The target is an archaeal alpha-galactosidase NEW3 domain-containing protein.

Target sequence: MALFNIFGKKDSGSELMKGLPFKLVSEWTPYRLYSGKRSSSSLSMRVKNMTKETLLTSIVIQLPDQLSFDEIGVSKEKEMRLGDLAPGEERELRAEVFNNLKADPGEYTVSLTAIAHYRDYGHVLNAIKKKALINVV

Starting binder: MSEEELELLDKLSEIYRKKVEEIAKKYNLNESQKKQLIIQVGPRLMGGRFEEAFNSIKDVVPEELAKKVLDDLAKEFEEGVEKYLKEQQ

A model of the two together, with the target as the first chain:
Amino acid sequence: MALFNIFGKKDSGSELMKGLPFKLVSEWTPYRLYSGKRSSSSLSMRVKNMTKETLLTSIVIQLPDQLSFDEIGVSKEKEMRLGDLAPGEERELRAEVFNNLKADPGEYTVSLTAIAHYRDYGHVLNAIKKKALINVV
Amino acid sequence: MSEEELELLDKLSEIYRKKVEEIAKKYNLNESQKKQLIIQVGPRLMGGRFEEAFNSIKDVVPEELAKKVLDDLAKEFEEGVEKYLKEQQ
């Protein structure tokens, strides 16, 4: 038995799981961090609901060990709960990311996951993952 | 989605999460890897997007294990779902 056939071909659950639910883009301001001193950058994100259904949406941002969401260097993951995004709705978010003297020069990868939920934020319907690259100089 | 679809998703999610726990023990996966199996890999498997599931799991587990873990997880999940559906008869 194929798992994707549990729902009928036209059931909304099946359709929402088959495609990409979001368009997600991001931008750093400033576009680089500095090695050997405290520095930070604002990660701007725009997420758009690409489906015909309202989606309960969250964004999870995951940082490499060398970066943090706080000035101390402890917080490596942030969940942002957006509530419902109507079909075609786009939402803009920002998060501040710090280099607290830990990062050597190089390119670092930040993971962005946009999640479509059912019922509540504890249940996952679909998701996309994007990488946001930032240079430390 | 209808309430019937939501109840089915609840059960499928419950079955899948149980298999993720078993797989995580078998391959010594950490909490972050388990979360990614649930968030990224699960929906793709349930949606029949096996190539996308394979591409996503390569970012979650060591590349040399990706196919083995995915095949094992998919098999266990499918068997769990089949058992559940039989019990509904």

All structures and outcomes here come from computational prediction, and none was measured.

## Trial 1: Position 50

Phe50→Pro appeared to improve predicted binding. The phenylalanine, in binder helix 3, had rested against target Phe4, whereas proline made no steady contact. Neighboring binder Arg49 also lost its hydrogen bond to target Asn126. These losses do not explain the gain, though proline's rigid ring may have suited the local backbone. This design became the reference.

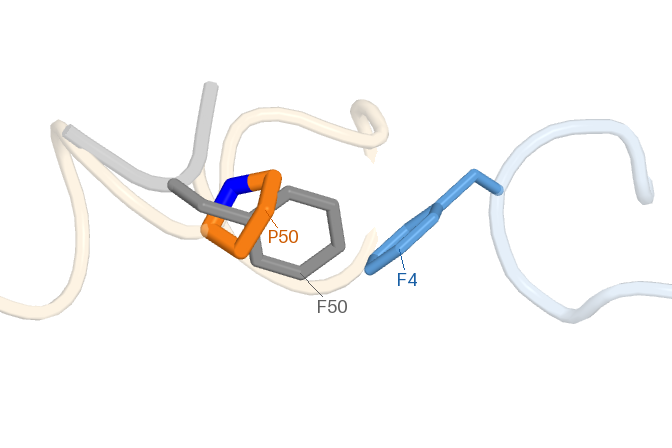
Phe50→Pro beside target Phe4, with the old side chain in gray, the new one in orange and the target in blue. In every panel, a dashed line is a polar contact in that particular model; a bond that most other predictions lack is treated as absent in the text.

## Trial 2: Positions 59 and 85

The predicted effect of Asp59→Ala/Leu85→Ser, judged against the reference, was a large reduction in binding. Binder Asp59 in helix 3 had only grazed target Lys129, while Leu85 in helix 4 had packed against target Ile6. Neither new residue held a steady contact. Losing the hydrophobic leucine is a plausible cause, but the two replacements were not tested separately. Both were dropped.

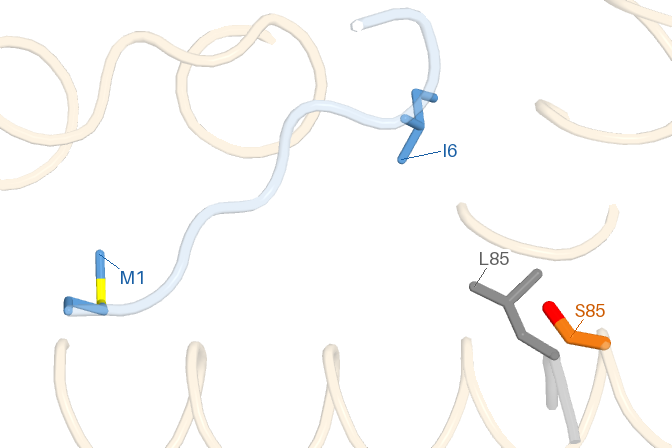
Leu85→Ser with target Met1 and Ile6.

## Trial 3: Position 9

Given Leu9→Phe, the binder was expected to bind worse than the reference. From helix 1, the leucine had touched target Phe7, Met17 and Tyr118. Phenylalanine kept these partners and reached target Leu125, but lost a backbone hydrogen bond to Tyr118. The larger, flat ring may have fitted awkwardly despite its extra reach, and leucine stayed.

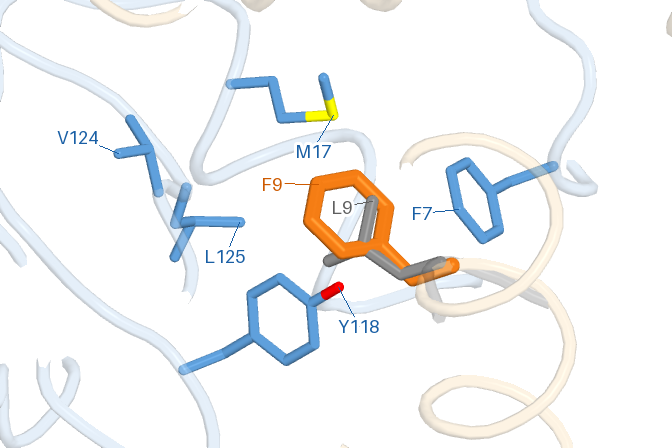
Leu9→Phe among target Phe7, Met17, Tyr118, Val124 and Leu125.

## Trial 4: Position 10

The bottom line on Asp10→Val was far poorer predicted binding. The aspartate in helix 1 had lain against target Arg119 and formed a salt bridge with it. With valine, the binder could not be placed reliably on the target. An uncharged side chain cannot replace that pairing, which suggests the salt bridge was an anchor. The reference kept Asp10.

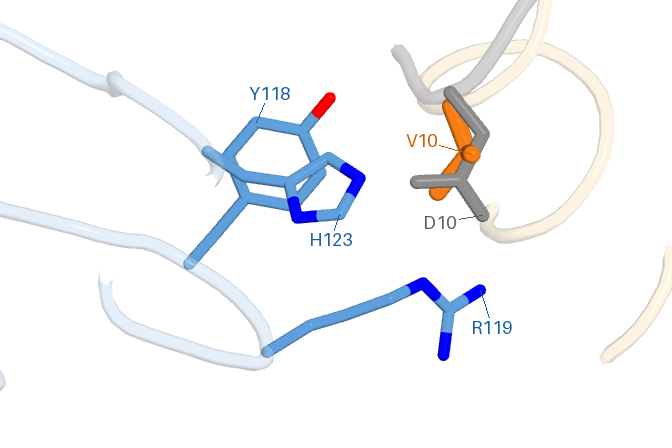
Asp10→Val, laid onto the reference pose, with target Tyr118, Arg119 and His123.

## Trial 5: Position 45

Swapped into the reference, Leu45→Phe impaired modelled binding. The leucine in helix 2 had only brushed target Leu3 and Phe4, and the larger ring packed against both. Binder Gly48 and Arg49 also gained hydrogen bonds, to target Phe4 and Asn126 respectively. The added contacts leave the decline unexplained, and the replacement was discarded.

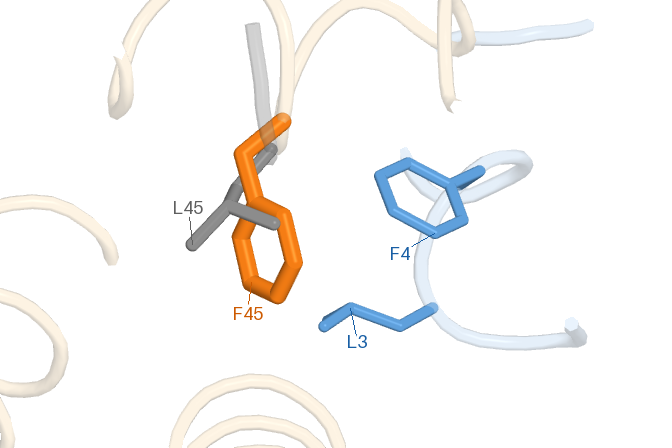
Leu45→Phe next to target Leu3 and Phe4.

## Trial 6: Positions 1 and 9

Met1→Leu/Leu9→Asp gave a far worse predicted binder. Binder Met1, in the opening loop, had touched target Gly13 and Leu16, while binder Leu9 had sat among target Phe7, Met17 and Tyr118. The variant's position on the target was too uncertain to assign contacts. Burying a charge among those largely nonpolar side chains was probably costly, although the replacement at position 1 may have contributed. Neither was kept.

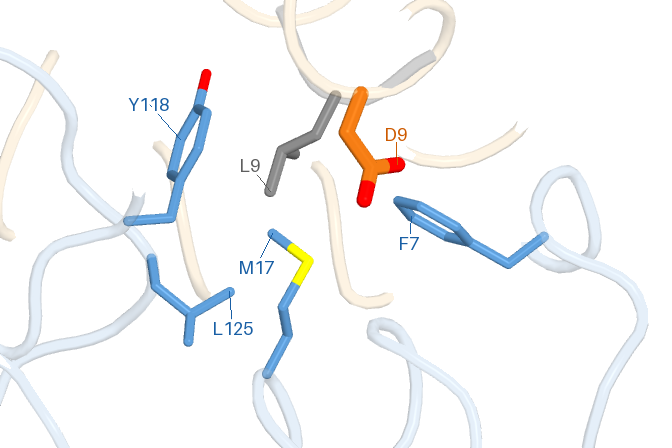
Leu9→Asp, laid onto the reference pose, with target Phe7, Met17, Tyr118 and Leu125.

## Trial 7: Position 9

Leu9→Ile appeared to have essentially no effect on predicted binding. Isoleucine kept target Phe7 and Tyr118 as partners and exchanged Met17 for Leu125. Like phenylalanine, it lost the backbone hydrogen bond to Tyr118, so that bond alone seems unlikely to explain trial 3. A medium-sized aliphatic side chain may be what matters here. The reference was unchanged.

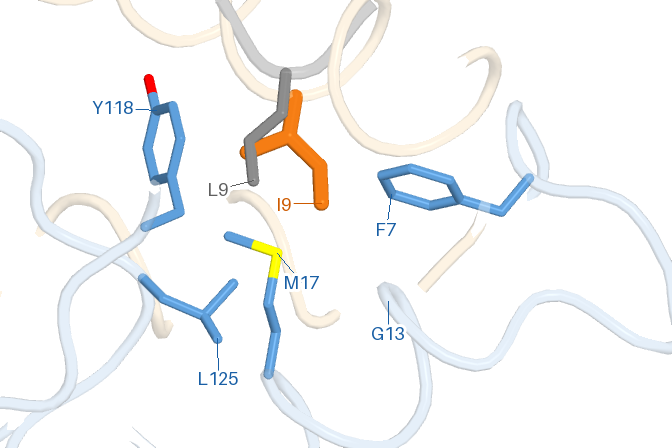
Leu9→Ile among target Phe7, Gly13, Met17, Tyr118 and Leu125.

## Trial 8: Position 40

Judged against the reference, the computed effect of Gln40→Leu was an improvement in binding. The glutamine in helix 2 had skimmed the target's strands at Thr113, Ala127, Ile128 and Lys129. Leucine settled against the last three, probably because it suited their nonpolar surfaces, including the hydrocarbon stem of lysine.

Hydrogen bonds shifted too: binder Ser32, Gln36 and Arg49 gained them with target Gln62, Lys129 and Asn126 respectively, while binder Glu5 and Leu9 lost theirs to target Ser12 and Tyr118. Leu40 joined Pro50 in the reference.

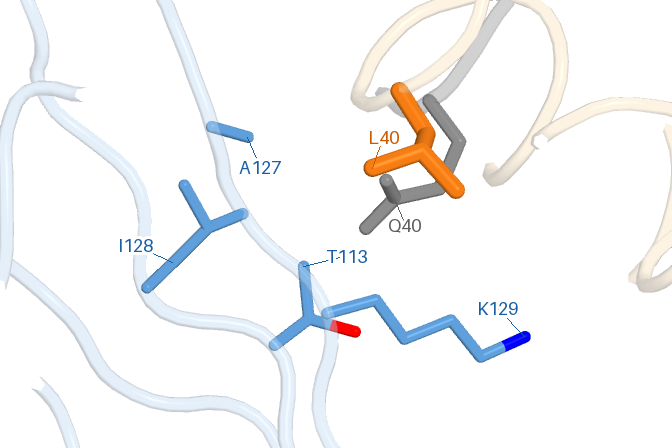
Gln40→Leu with target Thr113, Ala127, Ile128 and Lys129.

## Trial 9: Positions 46 and 74

With Met46→Tyr/Ala74→Trp, the binder was expected to bind much as before. Tyrosine in helix 2 lay against target Met17, as methionine had. In helix 4, the bulky tryptophan reached target Leu3 and Phe4, where alanine had made no steady contact. Losses elsewhere, including the hydrogen bond from binder Gln36 to target Lys129, may have offset the added packing. The pair was not carried forward.

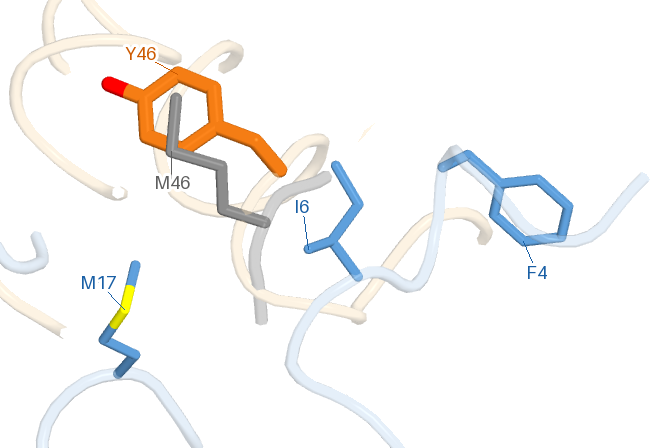
Met46→Tyr with target Phe4, Ile6 and Met17.

## Trial 10: Position 78

The verdict on Glu78→Asp was that predicted binding stayed about the same. Shortening this helix 4 side chain preserved its charge and moved its contact from target Leu3 to Ala2. Neither acid formed a salt bridge with the target, which may be why length mattered little. The reference retained glutamate.

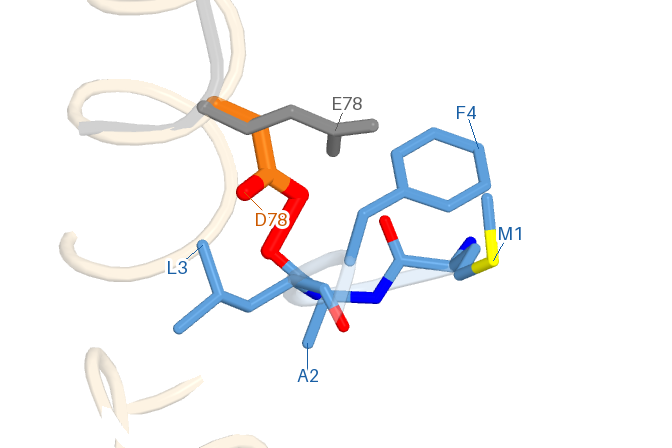
Glu78→Asp near target Met1, Ala2, Leu3 and Phe4.

## Trial 11: Positions 36 and 46

Introduced into the reference, Gln36→Asn/Met46→Val weakened predicted binding. Both replacements shortened helix 2 side chains. Asparagine lost glutamine's hydrogen bond to target Lys129 and only grazed target Gln62. Valine still met target Met17, but binder Arg49 lost its hydrogen bond to target Asn126. Reduced reach at either position could have been responsible, and both were set aside.

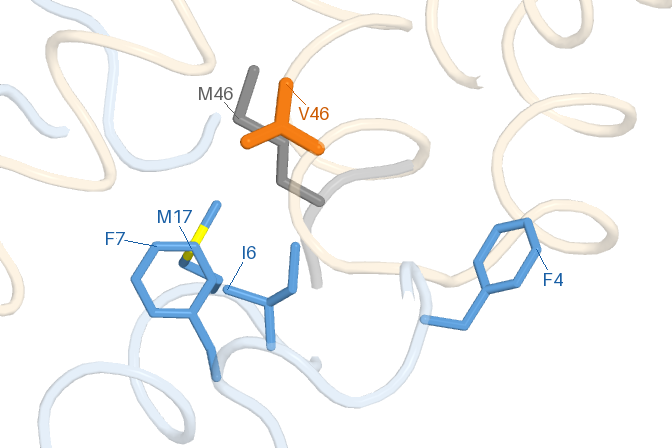
Met46→Val with target Phe4, Ile6, Phe7 and Met17.

## Trial 12: Positions 6 and 46

Leu6→Tyr/Met46→Ser made a worse binder in the prediction. Tyrosine in helix 1 kept leucine's contacts with target Tyr118 and Arg119. The small, polar serine gave up methionine's packing against target Met17, making only glancing contact with it and target Phe4. That lost packing is the more visible explanation, though a cost from tyrosine cannot be excluded. The reference stood.

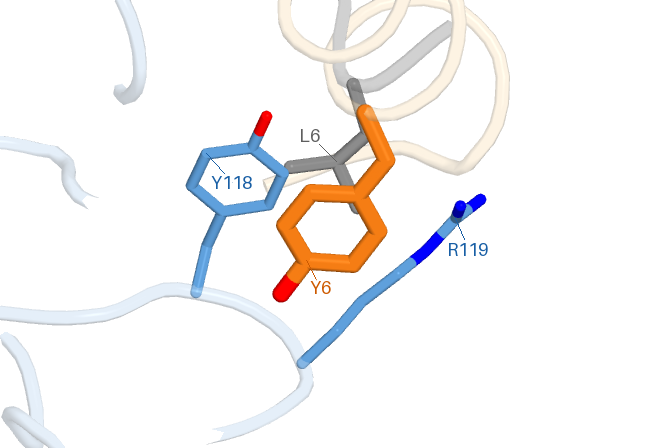
Leu6→Tyr beside target Tyr118 and Arg119.

## Trial 13: Positions 8 and 40

Leu8→Ile/Leu40→Asp appeared to impair modelled binding. In helix 1, isoleucine kept the contact with target Phe7 and added target Ile6. Aspartate formed a salt bridge with target Lys129 but let go of Ala127 and Ile128. The charge pair may not have repaid the lost nonpolar packing, a reading that agrees with trial 8, although aspartate was not tested alone. Neither replacement was adopted.

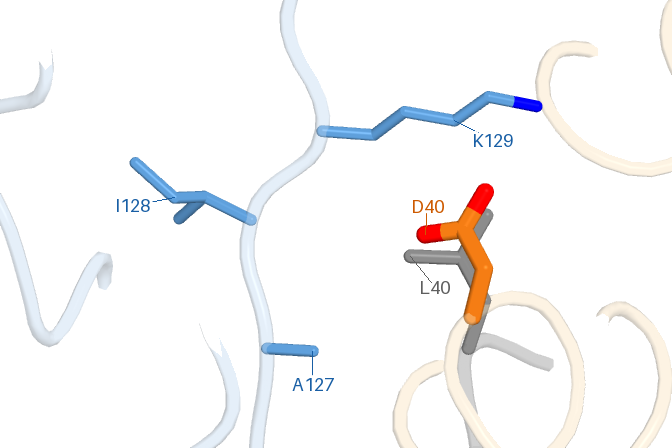
Leu40→Asp with target Ala127, Ile128 and Lys129.

## Trial 14: Position 12

Relative to the reference, the predicted effect of Leu12→Tyr on binding was roughly neutral. Both side chains reached from helix 1 to target Ile6, suggesting that the ring could supply a similar nonpolar surface. Elsewhere, binder Met46 gained contact with target Ile6, and binder Glu78 parted from target Leu3. Leucine remained in place.

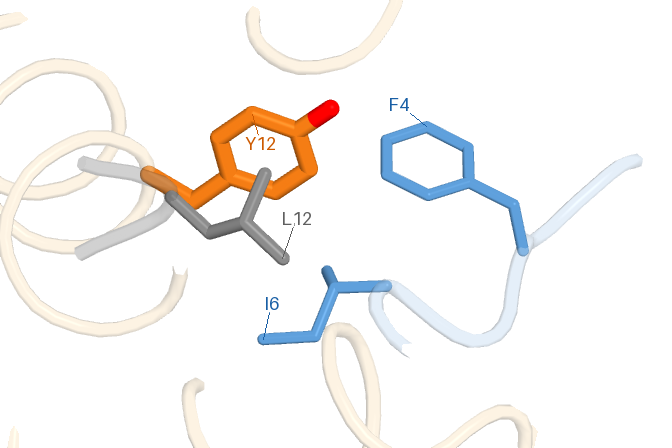
Leu12→Tyr near target Phe4 and Ile6.

## Trial 15: Positions 39 and 46

Given Ile39→Arg/Met46→Ile, the binder was expected to bind better. Arginine in helix 2 kept the contact with target Ile115 and extended to Val60, also in a strand. It formed no salt bridge, so its long stem may have served as a packing surface. Isoleucine at position 46 held on to target Met17 and added Phe7.

Binder Leu40 also reached target Thr113, and binder Asp59 engaged target Lys129, while binder Gln36 and Arg49 lost their hydrogen bonds to target Lys129 and Asn126. Neither replacement can take the credit alone, and both entered the reference.

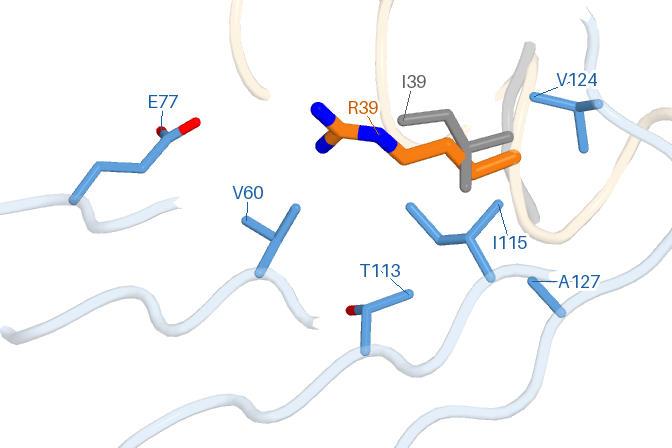
Ile39→Arg with target residues including Val60, Glu77, Thr113 and Ile115.

## Trial 16: Position 1

For Met1→His, the bottom line was poorer predicted binding. Methionine in the binder's opening loop had rested on target Gly13, whereas histidine touched target Leu16. Farther away, binder Leu40 lost contact with target Thr113. A flexible, nonpolar chain may suit this spot better than a polar ring, but the contacts offer no firm explanation. Methionine stayed.

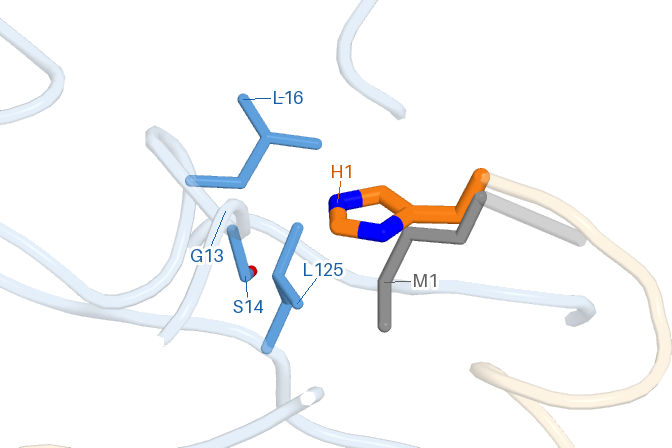
Met1→His with target Gly13, Ser14, Leu16 and Leu125.

## Trial 17: Position 81

Placed in the reference, Val81→Ile did not appreciably alter computed binding. The slightly larger side chain in helix 4 touched target Phe4 in place of Leu3, apparently trading one hydrophobic contact for a comparable one. The reference kept valine.

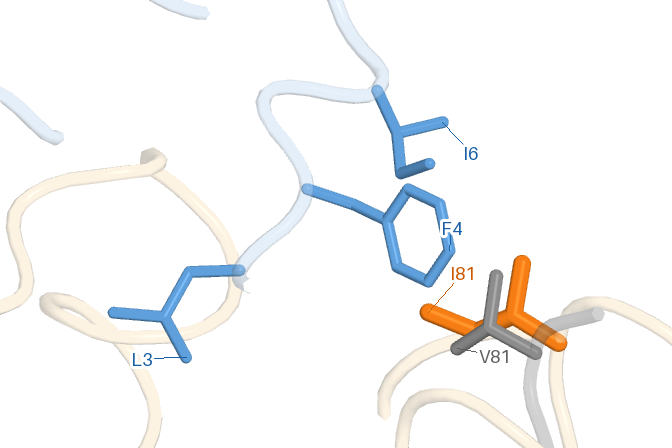
Val81→Ile with target Leu3, Phe4 and Ile6.

## The resulting design

The best design overall carried Ile39→Arg/Gln40→Leu/Met46→Ile/Phe50→Pro. Its interface was modelled with confidence, and it was predicted to bind far better than the starting binder.

Final sequence: MSEEELELLDKLSEIYRKKVEEIAKKYNLNESQKKQLIRLVGPRLIGGRPEEAFNSIKDVVPEELAKKVLDDLAKEFEEGVEKYLKEQQ

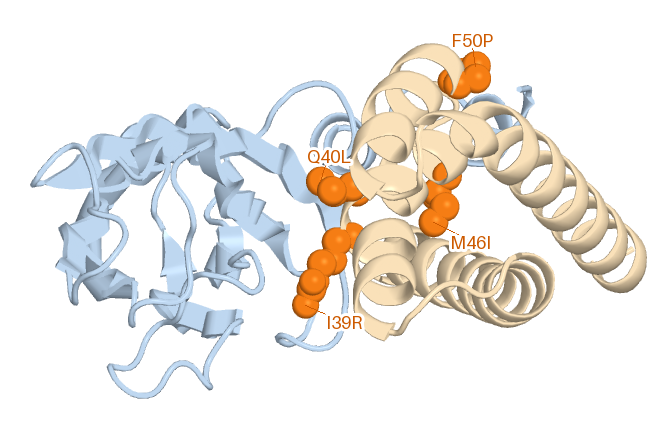
The final complex, with the target in pale blue, the binder in pale orange and the side chains that differ from the start as orange spheres.

## What this target wants from a binder

On binder helix 1, the predictions favored a medium-sized aliphatic residue at position 9, facing target Tyr118 and its nonpolar neighbors, beside an aspartate at position 10 paired with target Arg119.

On helix 2, they favored leucine at position 40, against the target strand from Ala127 to Lys129. Arg39 and Ile46 were favored as a pair, the first covering target Val60 and Ile115 and the second target Phe7 and Met17. Binder Pro50 helped without any steady contact of its own. Helix 4 tolerated conservative replacements at positions 78 and 81, while its hydrophobic Leu85, against target Ile6, looked worth preserving.

The predictions argued against phenylalanine at binder position 9 or 45, valine at 10 and histidine at 1. Less certainly, because the evidence came from paired replacements, they also disfavored aspartate at 9 or 40 and shorter side chains such as asparagine at 36, valine or serine at 46, and serine at 85. Extra contacts alone were a poor guide to predicted binding, which seemed to depend more on matching each side chain's size and polarity to the surface it faced.